# Antibody recognition of a selenocysteine-specific elongation factor

A surface rich in lysine and arginine poses a difficult problem of recognition. Its side chains are flexible and well hydrated, and a partner must compensate for the water it displaces. This site, on a selenocysteine-specific elongation factor from a bioreactor metagenome, mixes such residues with carboxylates, amides and a few hydrophobic groups across helices and loops.

The target sequence is: MKEEIIKEFKNLKFSPPKYTDMVAKQKDKAGFKMVYDSLIDQSIIIRLNEECTLLNEDYNSGKELIKKYIIENGSIAAGSARELLNTNRKYAVAILEHLDSIKFTKRIENDRVLF

The starting antibody Fv is: VH: EVQLVESGGGLIQPGGSLRLSCAASGLTLKKLSMSWVRQAPGKGLEWVSVISPVGDTYYADSVKGRFTISRDNSKNTLYLQMNSLRAEDTAVYYCARKRYGLSSWGQGTLVTVSS VL: DIQMTQSPSSLSASVGDRVTITCQASQDVDDDLNWYQQKPGKAPKLLIYDADNLETGVPSRFSGSGSGTDFTFTISSLQPEDIATYYCQQGYYNLLTFGQGTRLEIK

The two are predicted to dock like this:
Amino acid sequence: MKEEIIKEFKNLKFSPPKYTDMVAKQKDKAGFKMVYDSLIDQSIIIRLNEECTLLNEDYNSGKELIKKYIIENGSIAAGSARELLNTNRKYAVAILEHLDSIKFTKRIENDRVLF
Amino acid sequence: EVQLVESGGGLIQPGGSLRLSCAASGLTLKKLSMSWVRQAPGKGLEWVSVISPVGDTYYADSVKGRFTISRDNSKNTLYLQMNSLRAEDTAVYYCARKRYGLSSWGQGTLVTVSS
Amino acid sequence: DIQMTQSPSSLSASVGDRVTITCQASQDVDDDLNWYQQKPGKAPKLLIYDADNLETGVPSRFSGSGSGTDFTFTISSLQPEDIATYYCQQGYYNLLTFGQGTRLEIK
């Protein structure tokens, strides 16, 4: 169960599986939730907000990619982050907002710069 | 000003291999997500593959294990290596830039897989 | 895989009519739903992205709405040049899927 969850996150990277989609496939939903929550506690996956969770190693890779992009281009917009990470609007915004919250990036209107 | 030009299509026997090229001008492919989409004669659109700016690749189940998407940044060219071709792979193959949707398309190149 | 079902498969309408095409996803795709126009012998053209955003240079008679699983594409006043096949497409999980297409003809 644990290894299967990690494999799905590894396969989907910056467009991770929805919790509701994964739990709907499980016979033991309470057991699934316990294993899933333990992955968060162990920092194998990182919860950015109520709806967005991804593999911690992918989050860190995305953080470095966004940093590199901002150094090269001056700033990054959500649409550019979406293309850079090959993801969707929800995850691009969630990642950027989390980077804002840890003072890695700073929002200026529609763009982000390094903090 | 943006142009995507596919080439490499042709007639091939089942079990054969073929490499499609998509030459880009007005765009720098290393910074972009790029996709292949195919359309069998008289049929609808079928997504085939995407490659992210950082080289992550994704494939439709119908081609996984047989097709490989890649790019050569020095030639600003996207490739689709197609192995173990089947009759059902007969289609016009388009390359396209993936932003939020598939925003720029080439003209297509026809691949016919027939005895 | 996320399946996309378009309705109707084909339709005929008169110039000036309001045309509506629907698209249903088998799973929640948030607003990651795009609409394309394809004229015979041509490459597809992106019209609407992220459910309701008009692509640059696309006439304002085209619009989209919806979120989650149910999406609608509308042509407010059909023009002769709108003869085409229309496709919806989801991209939420980087595993893009298209609807089967809707062929639009002018009466």

All structures and binding outcomes described here are computed, not measured. Residues are numbered sequentially along each chain, without an antibody numbering scheme. Each mutant is compared with the parent sequence, meaning the best design up to that point.

1. With heavy-chain R97Q and light-chain Y92A, predicted association with the target deteriorates sharply. Glutamine gives up the CDR-H3 salt bridge to target E83. Alanine keeps a backbone hydrogen bond to target N88 but loses the tyrosine's packing there, its contacts with K18 and its backbone bond to S15. Either loss could be responsible, and neither substitution is kept.

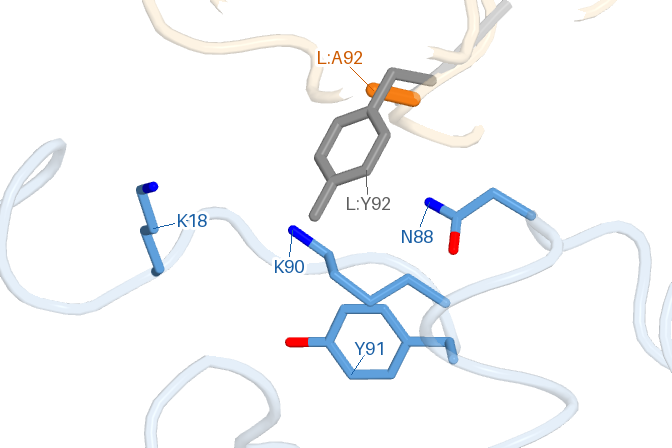
Light-chain Y92A, with the old side chain gray, the new one orange, and target K18, N88, K90 and Y91 blue. Each close-up shows one of several predicted models, with close polar atoms joined by dashes; only those that persist from model to model count as bonds in the text.

2. Following heavy-chain S33D and V50Y, the antibody is predicted to bind far more weakly. In the parent sequence, the serine hydrogen-bonds to the backbone of target E83, while the valine only grazes N86. The mutant cannot be placed reliably, so charge repulsion and crowding remain conjectures. Both substitutions are dropped.

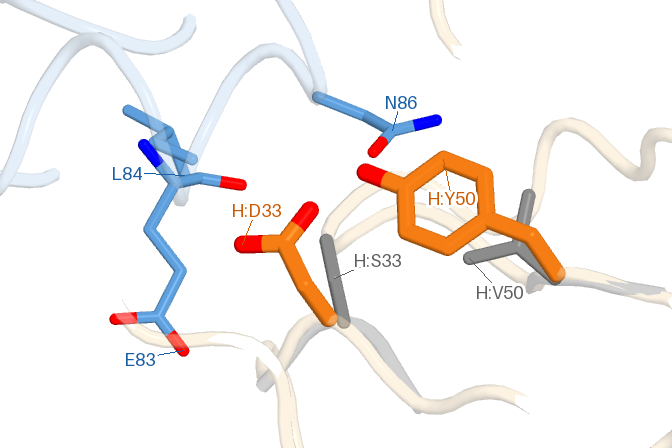
Heavy-chain S33D and V50Y, superimposed on the parent's pose beside target E83, L84 and N86.

3. Given light-chain Y93I, expected binding is essentially unaltered. The CDR-L3 tyrosine lies against target L12, P16 and P17 and hydrogen-bonds to D21 and the K18 backbone. Isoleucine retains only the contact with target L12, which light-chain L95 now also meets. Hydrophobic contact may be enough here, although the parent sequence keeps its tyrosine.

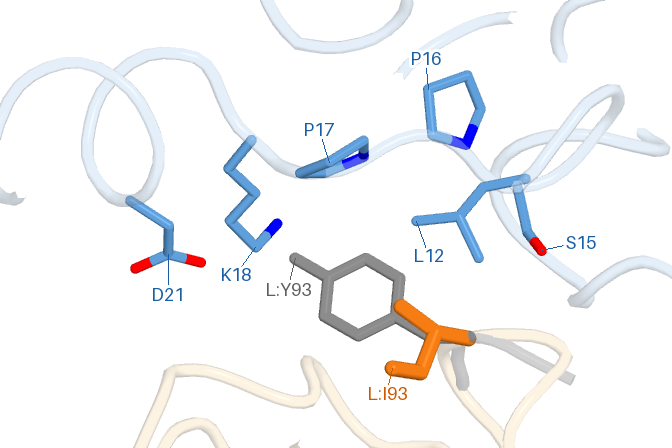
Light-chain Y93I among target L12, P16, P17, K18 and D21.

4. With heavy-chain S33M and light-chain D50Y, modelled association becomes much poorer. Methionine trades the hydrogen bond to target E83 for packing against N86. Tyrosine still reaches target R82 and R89, but offers only a hydrogen bond and packing where aspartate forms salt bridges. Lost charge pairing is a plausible cause, though methionine may contribute. Neither is retained.

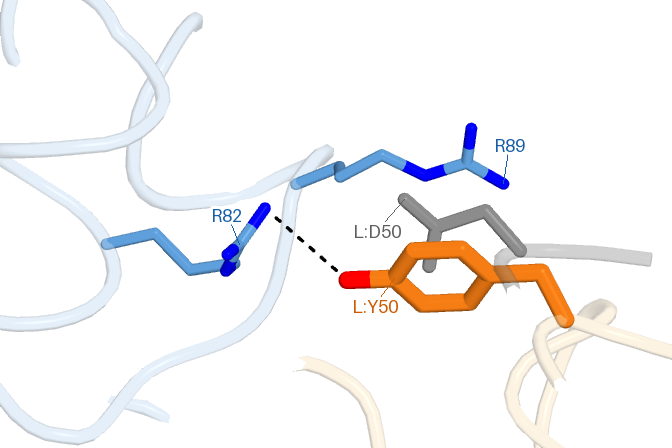
Light-chain D50Y beside target R82 and R89.

5. Following heavy-chain P53H and light-chain Y92H, computed binding is far weaker. The proline of the parent sequence rests against target E83 and L84, and the tyrosine engages S15, K18 and N88. No dependable arrangement emerges for the mutant, so contacts cannot show which histidine is at fault. The parent sequence stands.

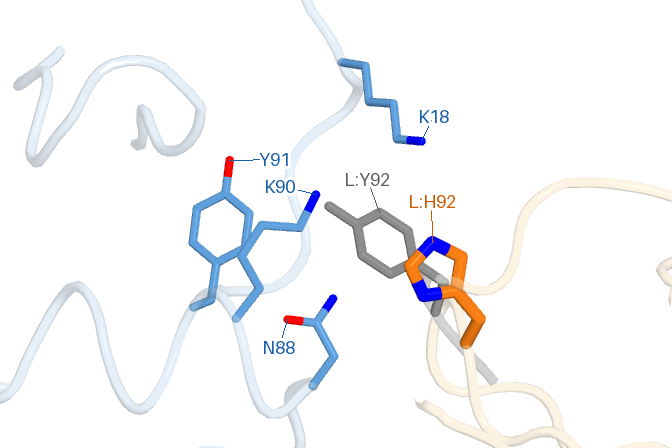
Light-chain Y92H near target K18, N88, K90 and Y91.

6. Given heavy-chain P53W and light-chain D28E, binding is expected to diminish. Tryptophan keeps contact with target L84 and reaches Y69, but leaves E83. Glutamate only brushes target K18, against which the shorter aspartate packs. Heavy-chain Y100 also loses its backbone hydrogen bond to target R82. The larger side chains may disturb the fit, and both are set aside.

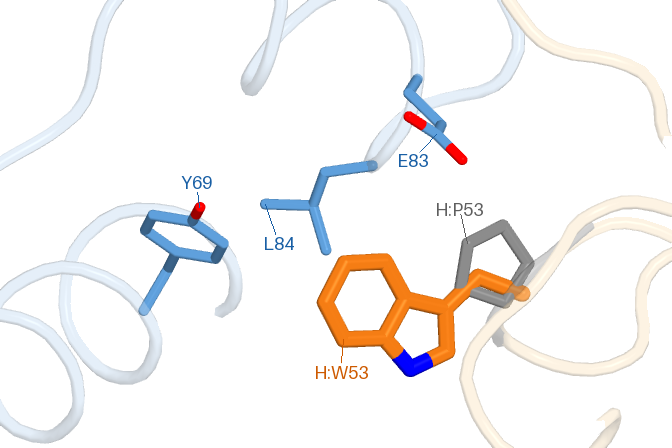
Heavy-chain P53W with target Y69, E83 and L84.

7. With heavy-chain S33Y alone, predicted association deteriorates greatly. The serine's hydroxyl bonds to the backbone of target E83, whereas the mutant has no trustworthy bound geometry. A broad, rigid ring may be hard to accommodate so close to the target's main chain. The substitution is not kept.

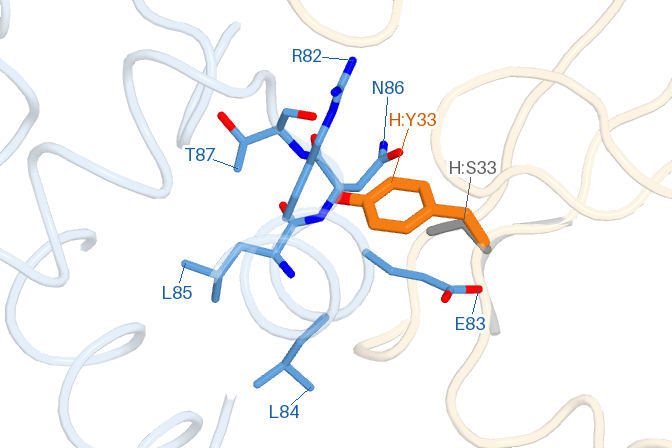
Heavy-chain S33Y, overlaid on the parent's pose near target R82, E83, N86 and T87.

8. Following heavy-chain Y100E, the antibody is predicted to bind about as strongly as before. This CDR-H3 position exchanges a backbone hydrogen bond to target R82 for packing against the same arginine. No salt bridge appears, which suggests that an acid gains little from mere proximity to a base. The tyrosine stays.

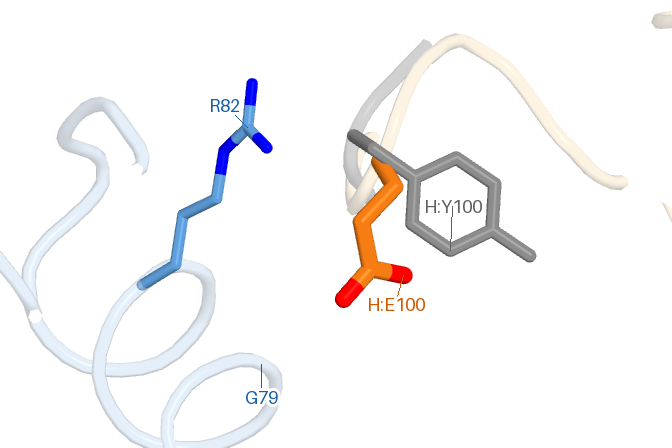
Heavy-chain Y100E beside target G79 and R82.

9. Given heavy-chain T28N, expected binding is much the same. Neither threonine nor asparagine makes a lasting contact with the target from this CDR-H1 position, so the exchange of small polar groups probably goes unnoticed at the interface. The parent sequence is unchanged.

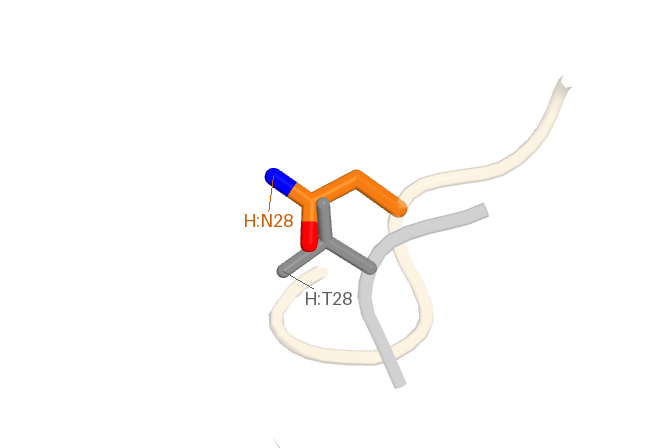
Heavy-chain T28N, with no target residue near enough to draw.

10. With light-chain Y92K, modelled association deteriorates. Lysine keeps the backbone hydrogen bond to target N88 and gains a salt bridge to D21. However, it lacks the ring's packing against target K18 and N88, and it sets a positive charge beside K18 in place of a hydrogen bond. These costs apparently outweigh the new ion pair, and the tyrosine is retained.

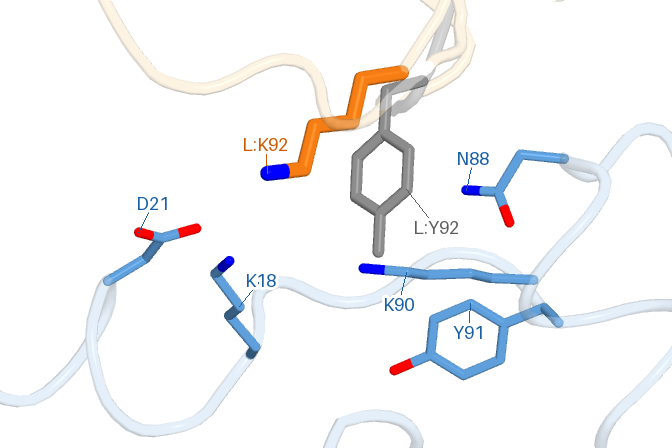
Light-chain Y92K among target K18, D21, N88 and K90.

11. Following heavy-chain S33R and Y58S, the antibody is predicted to bind more strongly. Where serine bonds only to target E83, arginine contacts E83 and N86 through both packing and hydrogen bonds, and also bonds to the T87 backbone, despite the like charge of nearby R82. Y58S removes only marginal contacts. Arginine's flexible reach may explain the gain, but its effect is not isolated. Both substitutions enter the parent sequence.

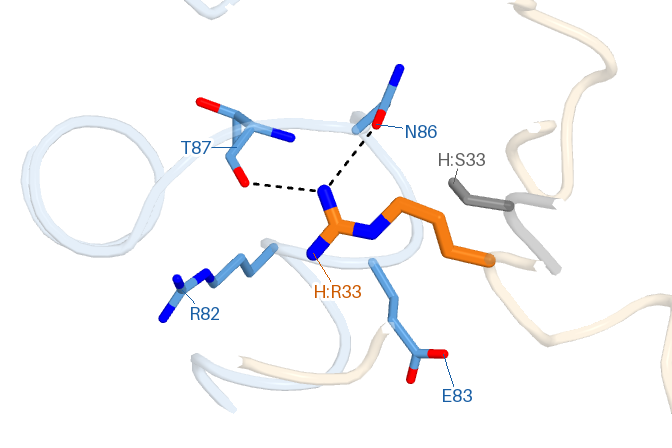
Heavy-chain S33R with target R82, E83, N86 and T87.

12. Given heavy-chain P53L and light-chain D30R, expected binding is greatly diminished. The pair replaces the proline lying against target E83 and L84 and reverses a charge that pairs with target K18 and K90. Repulsion from these lysines is a reasonable suspicion, but the mutant's placement is too uncertain to confirm it. Neither substitution is carried forward.

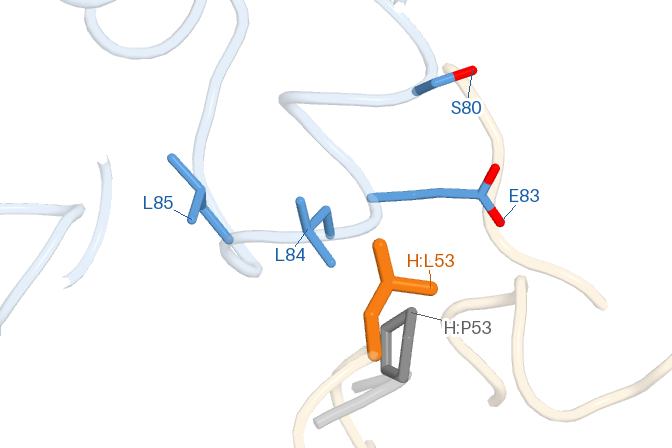
Heavy-chain P53L, superimposed on the parent's pose near target S80, E83, L84 and L85.

13. With light-chain D32I, computed association falls steeply. The aspartate forms a salt bridge with target R82, which a hydrocarbon side chain cannot supply. Although no reliable complex is available to inspect, this single substitution suggests that the charge or compact shape of aspartate matters here. It remains in the parent sequence.

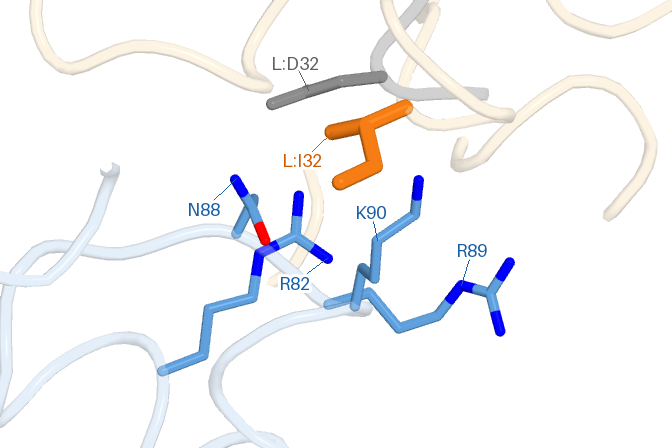
Light-chain D32I, overlaid on the parent's pose beside target R82, N88, R89 and K90.

14. Following heavy-chain R33S and light-chain D32E, predicted binding is much weaker. Glutamate preserves the salt bridge to target R82 and adds contacts with N88 and R89. Serine still bonds to target E83 but gives up the arginine's packing and its bonds to N86 and T87. That loss may dominate, although a cost from the longer acid cannot be excluded. Both are discarded.

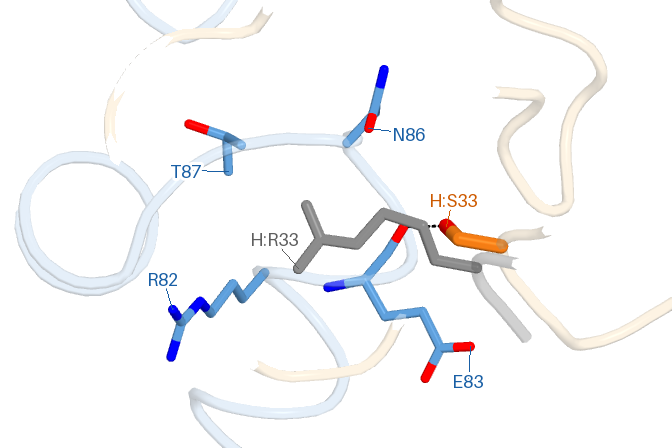
Heavy-chain R33S with target R82, E83, N86 and T87.

15. Given light-chain N94P, binding is expected to improve. Asparagine hydrogen-bonds to target S15 and the N86 backbone, while proline simply rests against S15. Nearby, light-chain Y92 gains contacts with target N88 and K90, although light-chain Y93 loses some packing. Proline restricts the backbone and may hold CDR-L3 in a favorable shape. It joins the parent sequence.

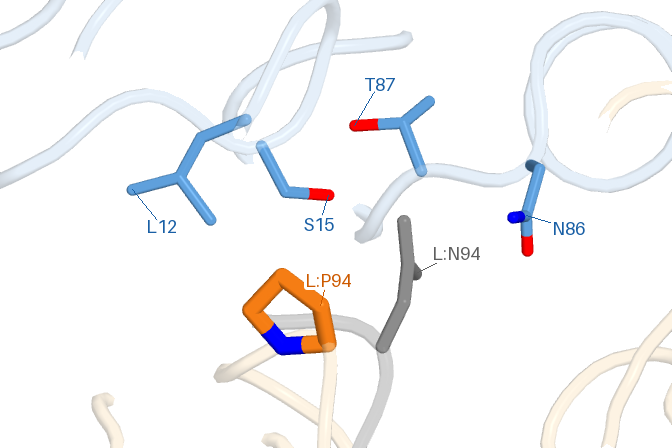
Light-chain N94P near target L12, S15, N86 and T87.

16. With heavy-chain R33V and S58Y, predicted association improves. Valine forgoes the arginine's hydrogen bonds but still packs against target E83 and N86, without placing a positive charge near R82. The restored tyrosine makes only glancing contacts, and heavy-chain K98 regains a hydrogen bond to target N86. Compact, neutral packing may be the advantage, though the two effects cannot be separated. Both substitutions are carried forward.

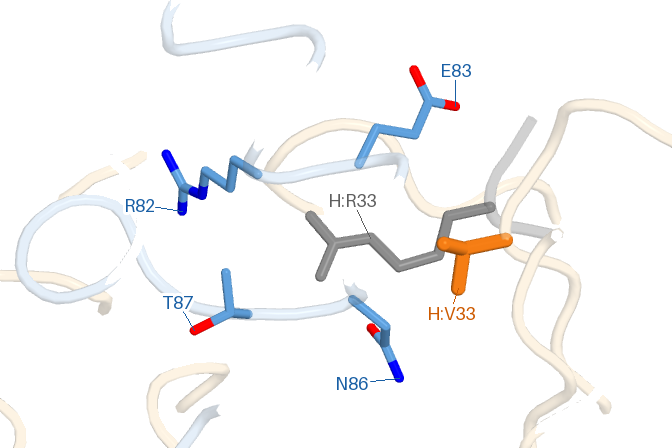
Heavy-chain R33V with target R82, E83, N86 and T87.

17. Following heavy-chain V54I and light-chain D50H, the antibody is predicted to bind more weakly. Isoleucine keeps the contact with target L65 and adds L84. Histidine lies against target R89, and the salt bridges to target R82 from both light-chain D50 and D32 disappear. The lost ion pairs probably outweigh any benefit from packing. Neither substitution is kept.

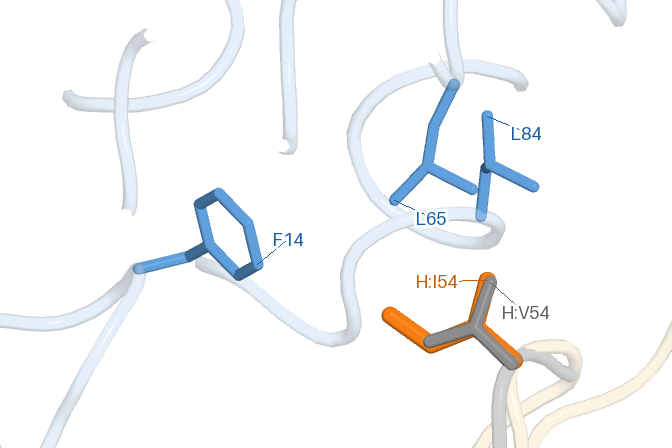
Heavy-chain V54I beside target F14, L65 and L84.

18. Given heavy-chain T28L, expected binding is about the same. Leucine, like threonine, finds no persistent partner on the target, so its greater hydrophobicity apparently has nothing to act on. The parent sequence keeps threonine.

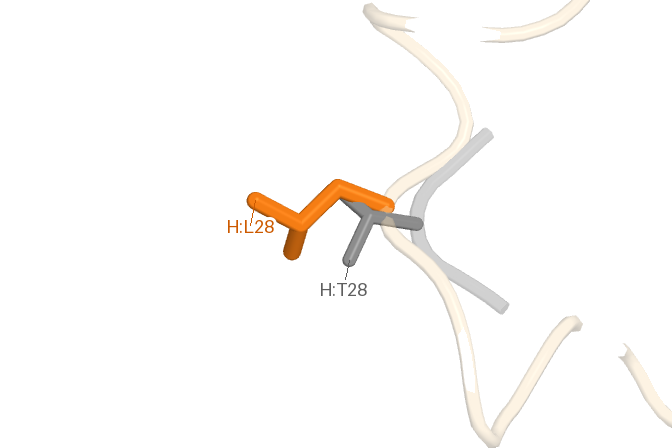
Heavy-chain T28L, with no target residue close enough to show.

The best design overall is mutant 16, which differs from the start by heavy-chain S33V and light-chain N94P. Its interface is modelled with confidence, and its predicted binding is far better than that of the starting antibody.

Its sequence is: VH: EVQLVESGGGLIQPGGSLRLSCAASGLTLKKLVMSWVRQAPGKGLEWVSVISPVGDTYYADSVKGRFTISRDNSKNTLYLQMNSLRAEDTAVYYCARKRYGLSSWGQGTLVTVSS VL: DIQMTQSPSSLSASVGDRVTITCQASQDVDDDLNWYQQKPGKAPKLLIYDADNLETGVPSRFSGSGSGTDFTFTISSLQPEDIATYYCQQGYYPLLTFGQGTRLEIK

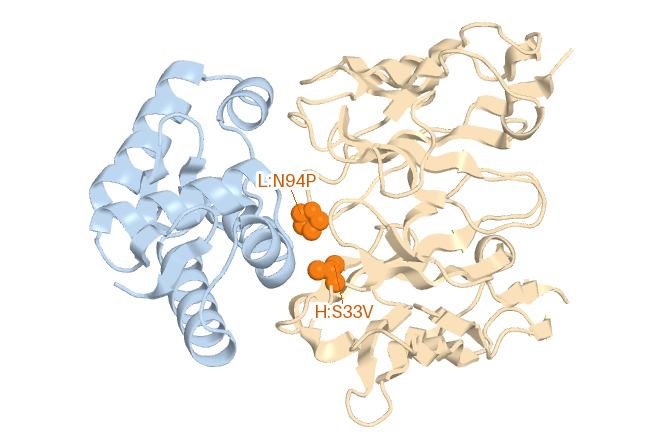
The final complex, with the target pale blue, the antibody pale orange, and side chains that differ from the start as orange spheres.

The predictions favor a binder that meets this target's basic residues with light-chain aspartates: D30 against target K18 and K90, D31 against target R89, and D32 and D50 against target R82. The evidence is most direct for light-chain D32, since D30 and D50 change only alongside other residues and D31 is untested. Heavy-chain R97 and D56 add salt bridges to target E83 and K13, respectively.

Around these charges, the predictions favor close packing. In the light chain, this means tyrosine at 92, proline at 94, and either tyrosine or isoleucine at 93. In the heavy chain, it means a compact V33 against target E83 and N86, accompanied by heavy-chain Y58, with P53 and V54 covering target L84 and L65. Heavy-chain positions 28 and 100 tolerate the substitutions tried without benefiting from them.

The changes to avoid, by these predictions, are removing the acids that face target R82, placing a positive charge beside target K18, and putting an aromatic ring at heavy-chain 33. Larger residues at heavy-chain 53 also appear unfavorable, although that inference rests only on paired substitutions.